Side-chain edits in an antibody Fv against a bacterial DUF3791 domain-containing protein

The site on this bacterial DUF3791 domain-containing protein posed a problem of mixed chemistry. Its largely helical surface set tyrosines, a tryptophan and a methionine among acidic and basic side chains. A binder had to cover the nonpolar surfaces while leaving the nearby charges with either water or a suitable partner.

Target sequence: MQQEATHIFRAIDDKLMEFVVFAIESAAQKTGIPAPVLYNRLEKVDLITRYLIEGYDMLHTQSREYIADTLIEALDNWERYYKEKEKQS

Starting antibody Fv: VH: QVQLVQSGAEVKKPGSSVKVSCKASGGSINIHAISWVRQAPGQGLEYLGWIIPLYGLTKYNEKFKGRVTITADKSTSTAYMELSSLRSEDTAVYYCARIMDDPIYPDDDDAYWGQGTMVTVSS VL: DVVMTQSPLSLPVTLGQPASISCRSSQSLSYRSRYARLYWFQQRPGQSPRRLIYKVSNRDSGVPDRFSGSGSGTDFTLKISRVEAEDVGVYYCMQSLRLTLTFGQGTKLEIK

The two are predicted to dock like this:
């Protein structure tokens, strides 16, 4: 988890890396899902990049609960979306 | 079934500001990314920014950063776009639209556009 | 920024004949995503745009079967199998990579 996030952002702002870790750990605490498992699921549906990284300016001033809740909701929605699209292929 | 109804045409002087409204009827836009797009006479489409009203989340086209402000009133299901320091090249029809998937709700079901608001900036 | 380039910019077509519009992106639209976020819009004279195709090849509800989208990576195509009079207008491709939208220049479809 920490190394995976660091690899993605090693040439980028330390604040951004800290935010990504904070968001995933907050979701892990809320769901009981291990953080490495959540990271892998989020990466598989591109939510690390397209939501956490690209959304940093929008999200980093929000509460922990808000960030965790929206991340979990987005993960569930995007996983369902891709599973449905796979049935159509 | 959602309709986006925009405020009426405006004539503005250079250096002033304009605020265009976009009210949803027949449904709520609060959970969706509502984009603002403009079209100068005889020209193509140009993106300004979007908002998800429920979350207060916005993203702006870097070209307009500092001049454009996008807001929303969740209780009336209305989005707003304000463009400041107007120039003659800002003369365009301004549209609000739901045209992309949301970052949180990847819903492909509907796309819809407002009727457009003509903003004319003349010296 | 991802630049979207359409060709042709002007497309005169005889009624009943096929039409094809190309859209090329400056970056792959499949980067880190399983589905390219590529869309097609139609703007009839004097009207707001209307979405025809979402995510490369999916027709919106109410869009005739004669419209189809295809492509991957950086190259995408909108096809109209048999052009009808109501198809006159300007066609735009759009991408939404990184939650930022850019449009192609538009292709004006006219009946000869």
């Amino acid at each position: 988890m920490q190394q995976e996030a660091t690899h993605i952002f090693r040439a980028i702002d330390d604040k951004l890396m800290e935010f990504v870790v904070f968001a995933i750990e907050s979701a892990a605490q809320k769901t009981g899902i291990p953080a490495p498992v959540l990271y892998n699921r989020l990466e598989k549906v591109d939510l690390i990049t397209r939501y956490l990284i690209e959304g940093y300016d929008m999200l980093h001033t929000q509460s922990r609960e808000y960030i965790a809740d929206t991340l979990i909701e987005a993960l569930d929605n995007w996983e369902r979306y891709y599973k449905e699209k796979e049935k159509q292929s | 079934q959602v309709q986006l109804v925009q405020s009426g045409a405006e004539v503005k002087k250079p250096g002033s500001s304009v605020k265009v409204s976009c009210k949803a009827s027949g449904g709520s836009i609060n959970i969706h990314a509502i984009s603002w797009v403009r079209q100068a006479p005889g020209q193509g489409l140009e993106y300004l920014g979007w908002i998800i009203p429920l979350y207060g989340l916005t993203k702006y086209n870097e070209k307009f950063k500092g001049r454009v402000t996008i807001t929303a009133d969740k209780s009336t299901s209305t989005a707003y776009m304000e463009l400041s320091s107007l120039r003659s090249e800002d003369t365009a029809v301004y549209y609000c639209a739901r045209i992309m998937d949301d970052p949180i709700y990847p819903d492909d079901d509907d796309a819809y556009w407002g009727q457009g608001t003509m903003v004319t900036v003349s010296s | 920024d991802v630049v979207m380039t359409q060709s042709p910019l002007s497309l005169p077509v005889t009624l009943g004949q096929p039409a094809s519009i190309s859209c090329r992106s400056s970056q792959s639209l499949s980067y880190r995503s399983r589905y390219a976020r590529l869309y097609w819009f139609q703007q009839r004279p004097g009207q707001s745009p209307r979405r025809l195709i979402y995510k490369v090849s999916n027709r919106d509800s109410g869009v005739p079967d004669r419209f189809s989208g295809s492509g991957s990576g950086t190259d995408f195509t909108l096809k109209i199998s048999r052009v009808e009079a109501e198809d006159v207008g300007v066609y735009y491709c759009m991408q939404s990579l990184r939650l930022t939208l850019t449009f192609g220049q538009g292709t004006k479809l006219e009946i000869k």

Binding was never measured, and every structure and outcome here was a computed prediction. Binder residues are marked HC (heavy chain) or LC (light chain), and unmarked residues belong to the target. Numbering is sequential along each chain, not by an antibody scheme. Each trial edited the best design up to that point, called the parent.

Trial 1. The edit HC W50T replaced a CDR-H2 tryptophan that rested against the target's Met58. Compared with the parent, the variant ranked higher for predicted binding, and it became the new parent. The much smaller threonine made no lasting contact with the target, so the contacts did not explain the gain.

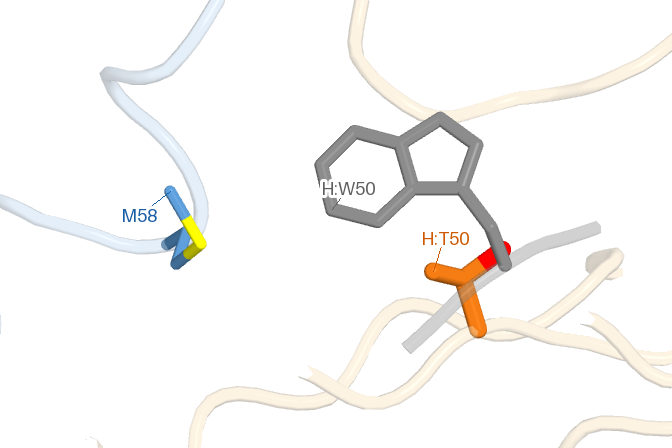
HC W50T beside target Met58, with the old side chain in gray, the new one in orange and the target residue in blue. These views use one predicted model apiece and draw its polar contacts as dashes; the text goes by what most predictions agree on, which may be fewer bonds.

Trial 2. HC D108Y changed a CDR-H3 aspartate that formed a salt bridge with Lys85 and both lay against and hydrogen-bonded to Tyr81. This form was predicted to grip the target less tightly and was set aside. The tyrosine found no steady partner, and LC Arg98 lost a backbone hydrogen bond to Glu54. A bulky, neutral ring probably could not stand in for a compact carboxylate that served both a lysine and a hydroxyl group.

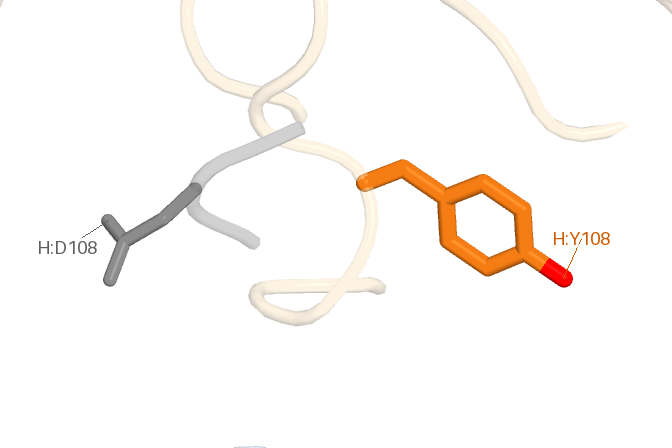
HC D108Y, with the old binder laid onto the new pose and no target residue near enough to draw.

Trial 3. HC Y55E replaced a CDR-H2 tyrosine that lay against Tyr66 and Thr70 and hydrogen-bonded to Glu73. In the prediction, the variant looked like a worse binder than the parent, and it was dropped. The binder adopted a different pose, in which the glutamate touched Tyr51, paired with Arg50 and hydrogen-bonded to Trp78. Removing the ring and placing an acid near Glu73 may have disfavored the original arrangement, a loss that the new contacts apparently did not repay.

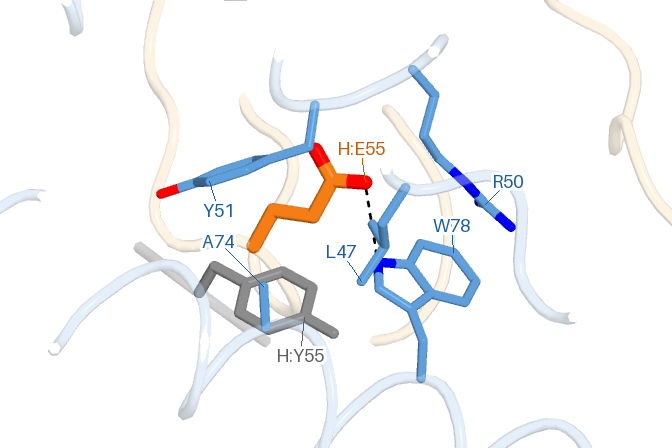
HC Y55E with target Leu47, Arg50, Tyr51, Ala74 and Trp78, the old binder laid onto the new pose.

Trial 4. HC D107S altered a CDR-H3 aspartate that only grazed Tyr81. The modelled interface was better than the parent's, and the edit was carried forward. Serine made equally little contact with Tyr81, while elsewhere LC Arg32 recovered a salt bridge to Glu43 seen in the starting design. Shedding a charge that had no partner on the target may have helped, but the local contacts gave no clear reason.

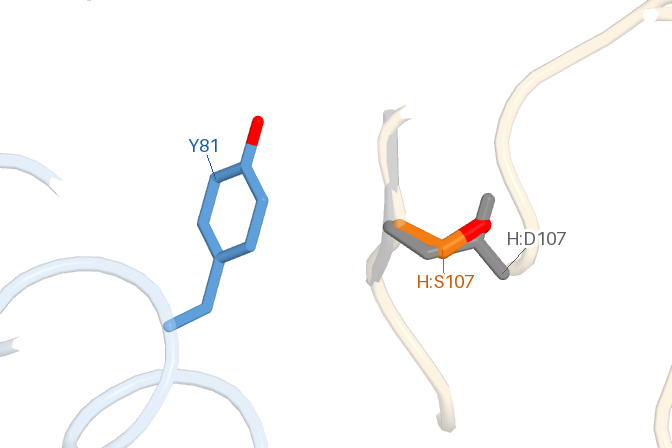
HC D107S beside target Tyr81.

Trial 5. LC Y35V replaced a CDR-L1 tyrosine that leaned on Tyr82. With this edit, the binder was expected to rank below the parent, which stayed in place. Valine kept no steady contact with the target. Although nonpolar, its short, branched side chain probably could not reach the surface that the ring had covered.

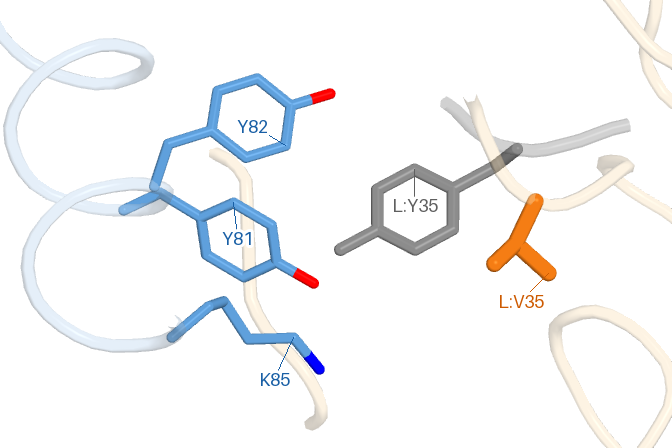
LC Y35V with target Tyr81, Tyr82 and Lys85.

Trial 6. HC P103G changed a CDR-H3 proline that shared a backbone hydrogen bond with Trp78. Set against the parent, the variant ranked far lower for predicted binding and was discarded. It could not be placed on the target with confidence, so no new contacts could be read. Proline restricts the backbone whereas glycine frees it, which suggested that the loop had relied on that stiffness to hold its shape.

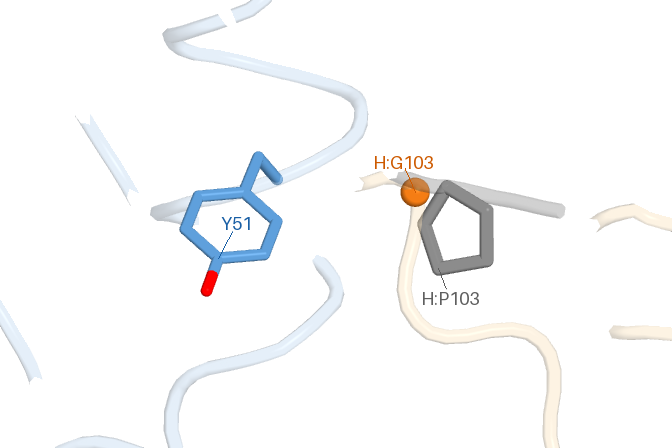
HC P103G beside target Tyr51.

Trial 7. HC D101E lengthened a CDR-H3 aspartate that had no steady contact with the target. This form was predicted to hold the target more tightly, and it became the parent. The glutamate formed a salt bridge with Arg50 and settled against Trp78. Since the charge was unchanged, the gain probably came from reach, with one more methylene bringing the carboxylate to the arginine.

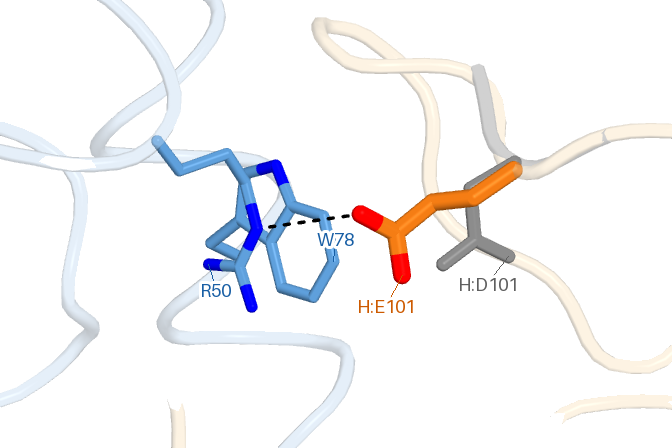
HC D101E with target Arg50 and Trp78.

Trial 8. LC R37Y replaced a CDR-L1 arginine that made a salt bridge with Glu54 but also sat near the like charge of Arg50. As modelled, the variant looked like a much worse binder than the parent and was not kept. The tyrosine only brushed those two residues. The salt bridge had apparently been worth more than any relief from repulsion.

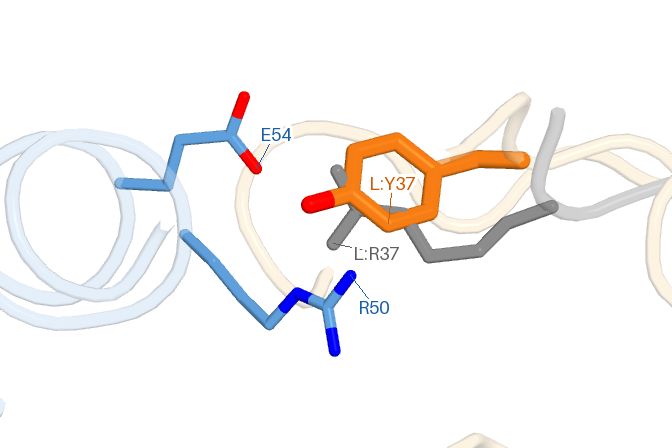
LC R37Y with target Arg50 and Glu54.

Trial 9. LC L99E changed a CDR-L3 leucine that nestled against Met58. The computed interface was far worse than the parent's, and the edit was dropped. The glutamate left Met58 and made only glancing contact with Glu54. Elsewhere, LC Arg98 no longer lay against Glu54, and HC Tyr55 lost a backbone hydrogen bond to Tyr66. LC Ser33 met Thr49, while LC Arg37 and LC Lys55 crowded Arg50. Trading a hydrophobic contact for an acid beside another acid probably drove these shifts.

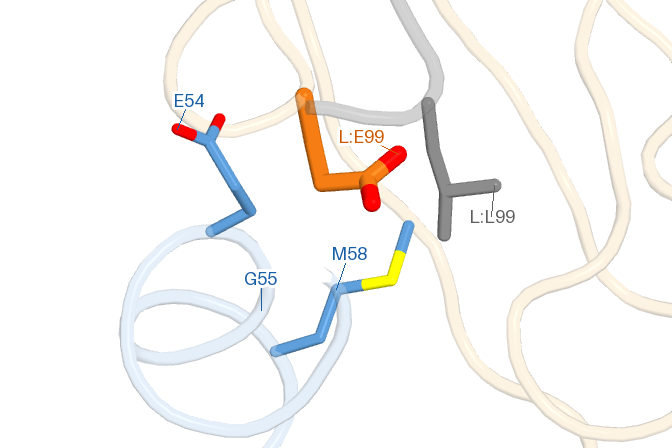
LC L99E with target Glu54, Gly55 and Met58.

Trial 10. HC T50W returned tryptophan to the CDR-H2 position where threonine had no lasting target contact. With this edit, the binder was predicted to rank above the parent, and it took the parent's place. The ring again rested on Met58, a natural partner for an aromatic side chain. That contact could not be the whole explanation, because the opposite edit had also been favored in trial 1. The intervening HC D107S and HC D101E may have changed what suited this position, or the two rankings may have reflected variation between predictions.

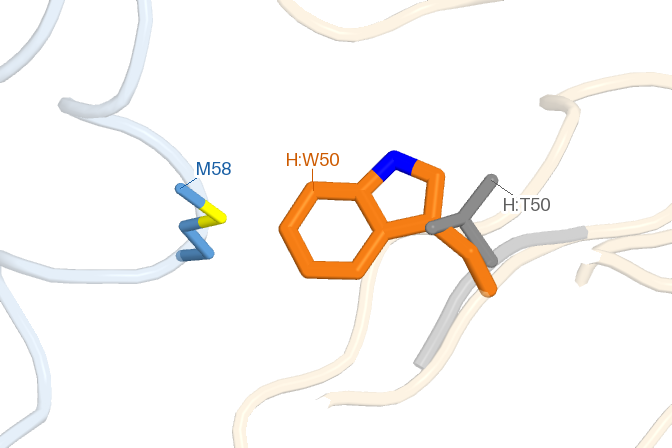
HC T50W beside target Met58.

Trial 11. HC P103G was applied to the current parent, in which the proline lay against Tyr51 and shared a backbone hydrogen bond with Trp78. Compared with that parent, the variant ranked far lower for computed binding and was rejected. Once again, no reliable pose emerged. The same result in two backgrounds strengthened the inference that this proline helped to organize CDR-H3.

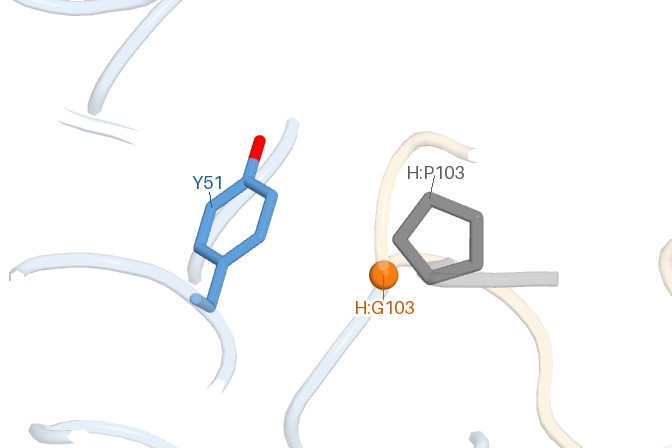
HC P103G with target Tyr51.

Trial 12. HC K59R exchanged a CDR-H2 lysine that formed a salt bridge with Asp57 and lay along Met58. This form was expected to grip the target about as tightly as the parent, so the lysine stayed. Arginine reproduced both contacts. A positive charge on a long, flexible side chain seemed to be enough, and either residue supplied it.

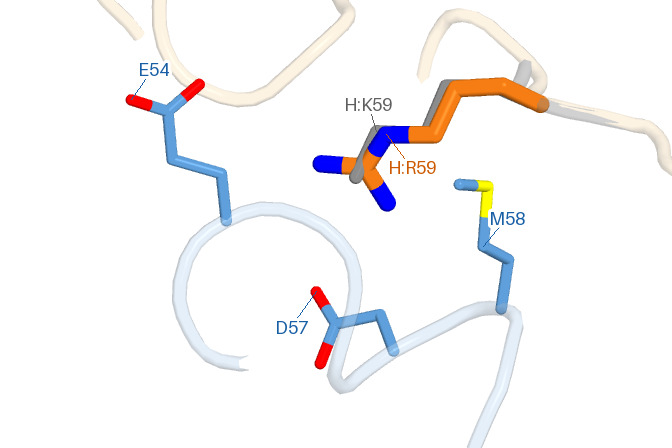
HC K59R with target Glu54, Asp57 and Met58.

Trial 13. HC I104M replaced a CDR-H3 isoleucine that sat among Tyr51, Thr70, Glu73 and Ala74 and shared a backbone hydrogen bond with Asn77. In the prediction, the variant looked like a far worse binder than the parent, and it was set aside. Methionine kept all of those contacts, but HC Tyr55 lost its backbone hydrogen bond to Tyr66, and both HC Asp108 and LC Lys55 lost their hydrogen bonds to Tyr81. The longer, unbranched chain may have filled the pocket differently and shifted the binder enough to break bonds elsewhere.

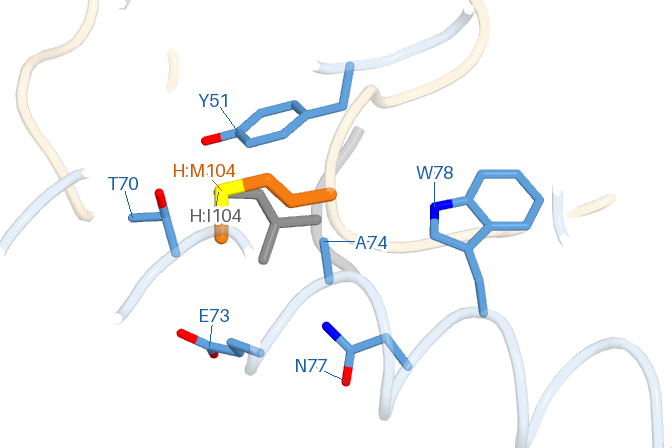
HC I104M among target Tyr51, Thr70, Glu73, Ala74, Asn77 and Trp78.

Trial 14. HC D108R reversed the charge of the CDR-H3 aspartate that engaged Tyr81 and Lys85. The predicted interface was much worse than the parent's, and the aspartate was retained. Arginine made no steady contact. LC Arg32 gained a contact with Ile53, but the hydrogen bonds linking HC Tyr55 to Tyr66 and LC Lys55 to Tyr81 disappeared. Together with trial 2, this pointed to a need for the carboxylate, with repulsion from Lys85 plausibly adding to the cost here.

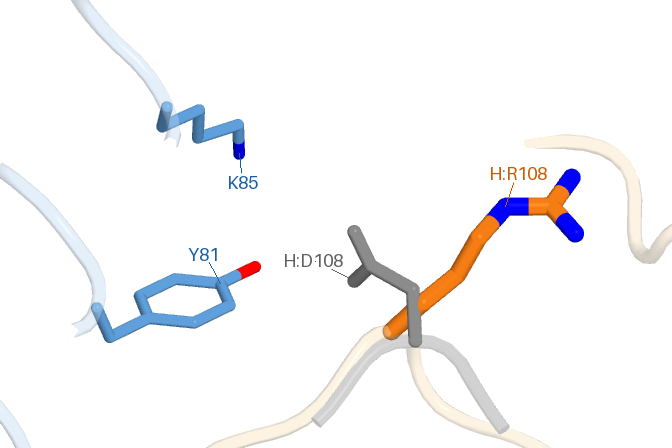
HC D108R with target Tyr81 and Lys85.

Trial 15. HC E101P replaced the CDR-H3 glutamate that paired with Arg50 and rested against Trp78. With this edit, the binder was predicted to rank far below the parent, so the glutamate stayed. Proline held neither contact. The hydrogen bonds from HC Tyr55 to Tyr66 and from LC Lys55 to Tyr81 were also lost, and LC Arg32 no longer lay against Thr49. Losing the salt bridge probably accounted for part of the drop, and proline may also have distorted the loop.

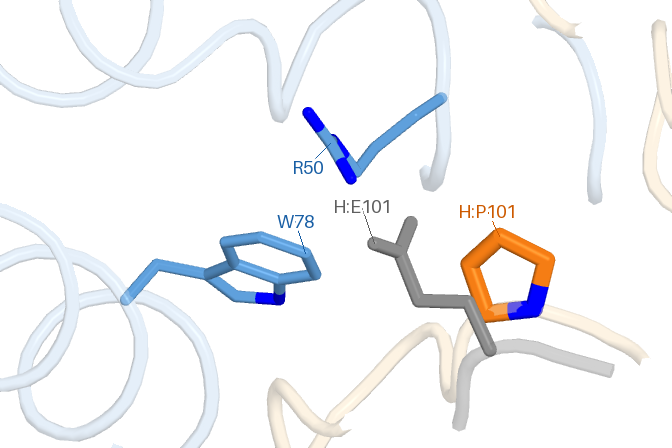
HC E101P with target Arg50 and Trp78.

Trial 16. LC R32Y changed a CDR-L1 arginine that touched and hydrogen-bonded to Thr49. The variant ranked about level with the parent for predicted binding and was not adopted. The tyrosine made a backbone hydrogen bond to Thr49 and spread across Thr49, Ile53 and Glu54, while HC Tyr105 lost its hydrogen bond and packing with Glu73. The gain in one place may have been offset by the loss in the other.

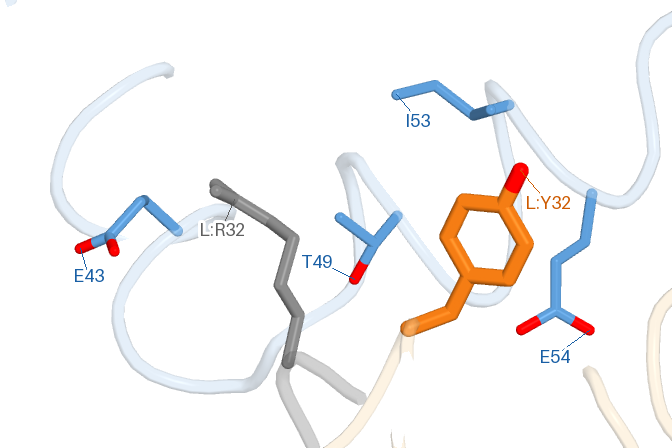
LC R32Y with target Glu43, Thr49, Ile53 and Glu54.

The best design overall was the one from trial 10. Because HC Trp50 had been removed and then restored, it differed from the start only by HC D101E and HC D107S. It ranked far above the start for predicted binding, and its interface was modelled with confidence.

Final design: VH: QVQLVQSGAEVKKPGSSVKVSCKASGGSINIHAISWVRQAPGQGLEYLGWIIPLYGLTKYNEKFKGRVTITADKSTSTAYMELSSLRSEDTAVYYCARIMEDPIYPSDDDAYWGQGTMVTVSS VL: DVVMTQSPLSLPVTLGQPASISCRSSQSLSYRSRYARLYWFQQRPGQSPRRLIYKVSNRDSGVPDRFSGSGSGTDFTLKISRVEAEDVGVYYCMQSLRLTLTFGQGTKLEIK

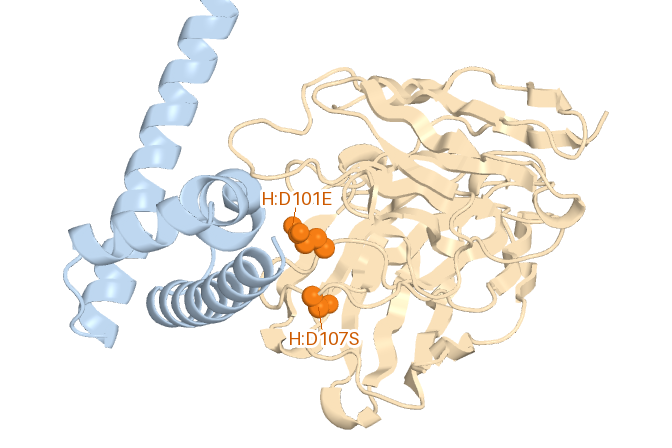
The final complex, with the target in pale blue, the binder in pale orange and the side chains from HC D101E and HC D107S as orange spheres.

The predictions favored a binder built around CDR-H3. Its center called for a rigid proline at HC 103, beside Tyr51 and Trp78, and a branched isoleucine at HC 104, in the pocket lined by Tyr51, Thr70, Glu73 and Ala74. On either side, acids were preferred where they met target bases: a glutamate at HC 101 to reach Arg50, and an aspartate at HC 108 for Lys85 and Tyr81. At HC 107, which had no such partner, serine did better than aspartate. HC Tyr105 and HC Pro106 also contacted the target but were never varied.

Around that loop, the predictions favored aromatic rings at HC 55 and LC 35, a positive charge at LC 37 facing Glu54, and a hydrophobic side chain at LC 99 against Met58. Tryptophan at HC 50 also covered Met58, though the evidence for it was mixed. Lysine and arginine served about equally at HC 59, as did arginine and tyrosine at LC 32. The changes to avoid, as modelled, were glycine at HC 103, even a seemingly mild methionine at HC 104, loss of the salt bridges to Arg50, Glu54 or Lys85, and acids in place of side chains that covered nonpolar surface near the target's own carboxylates.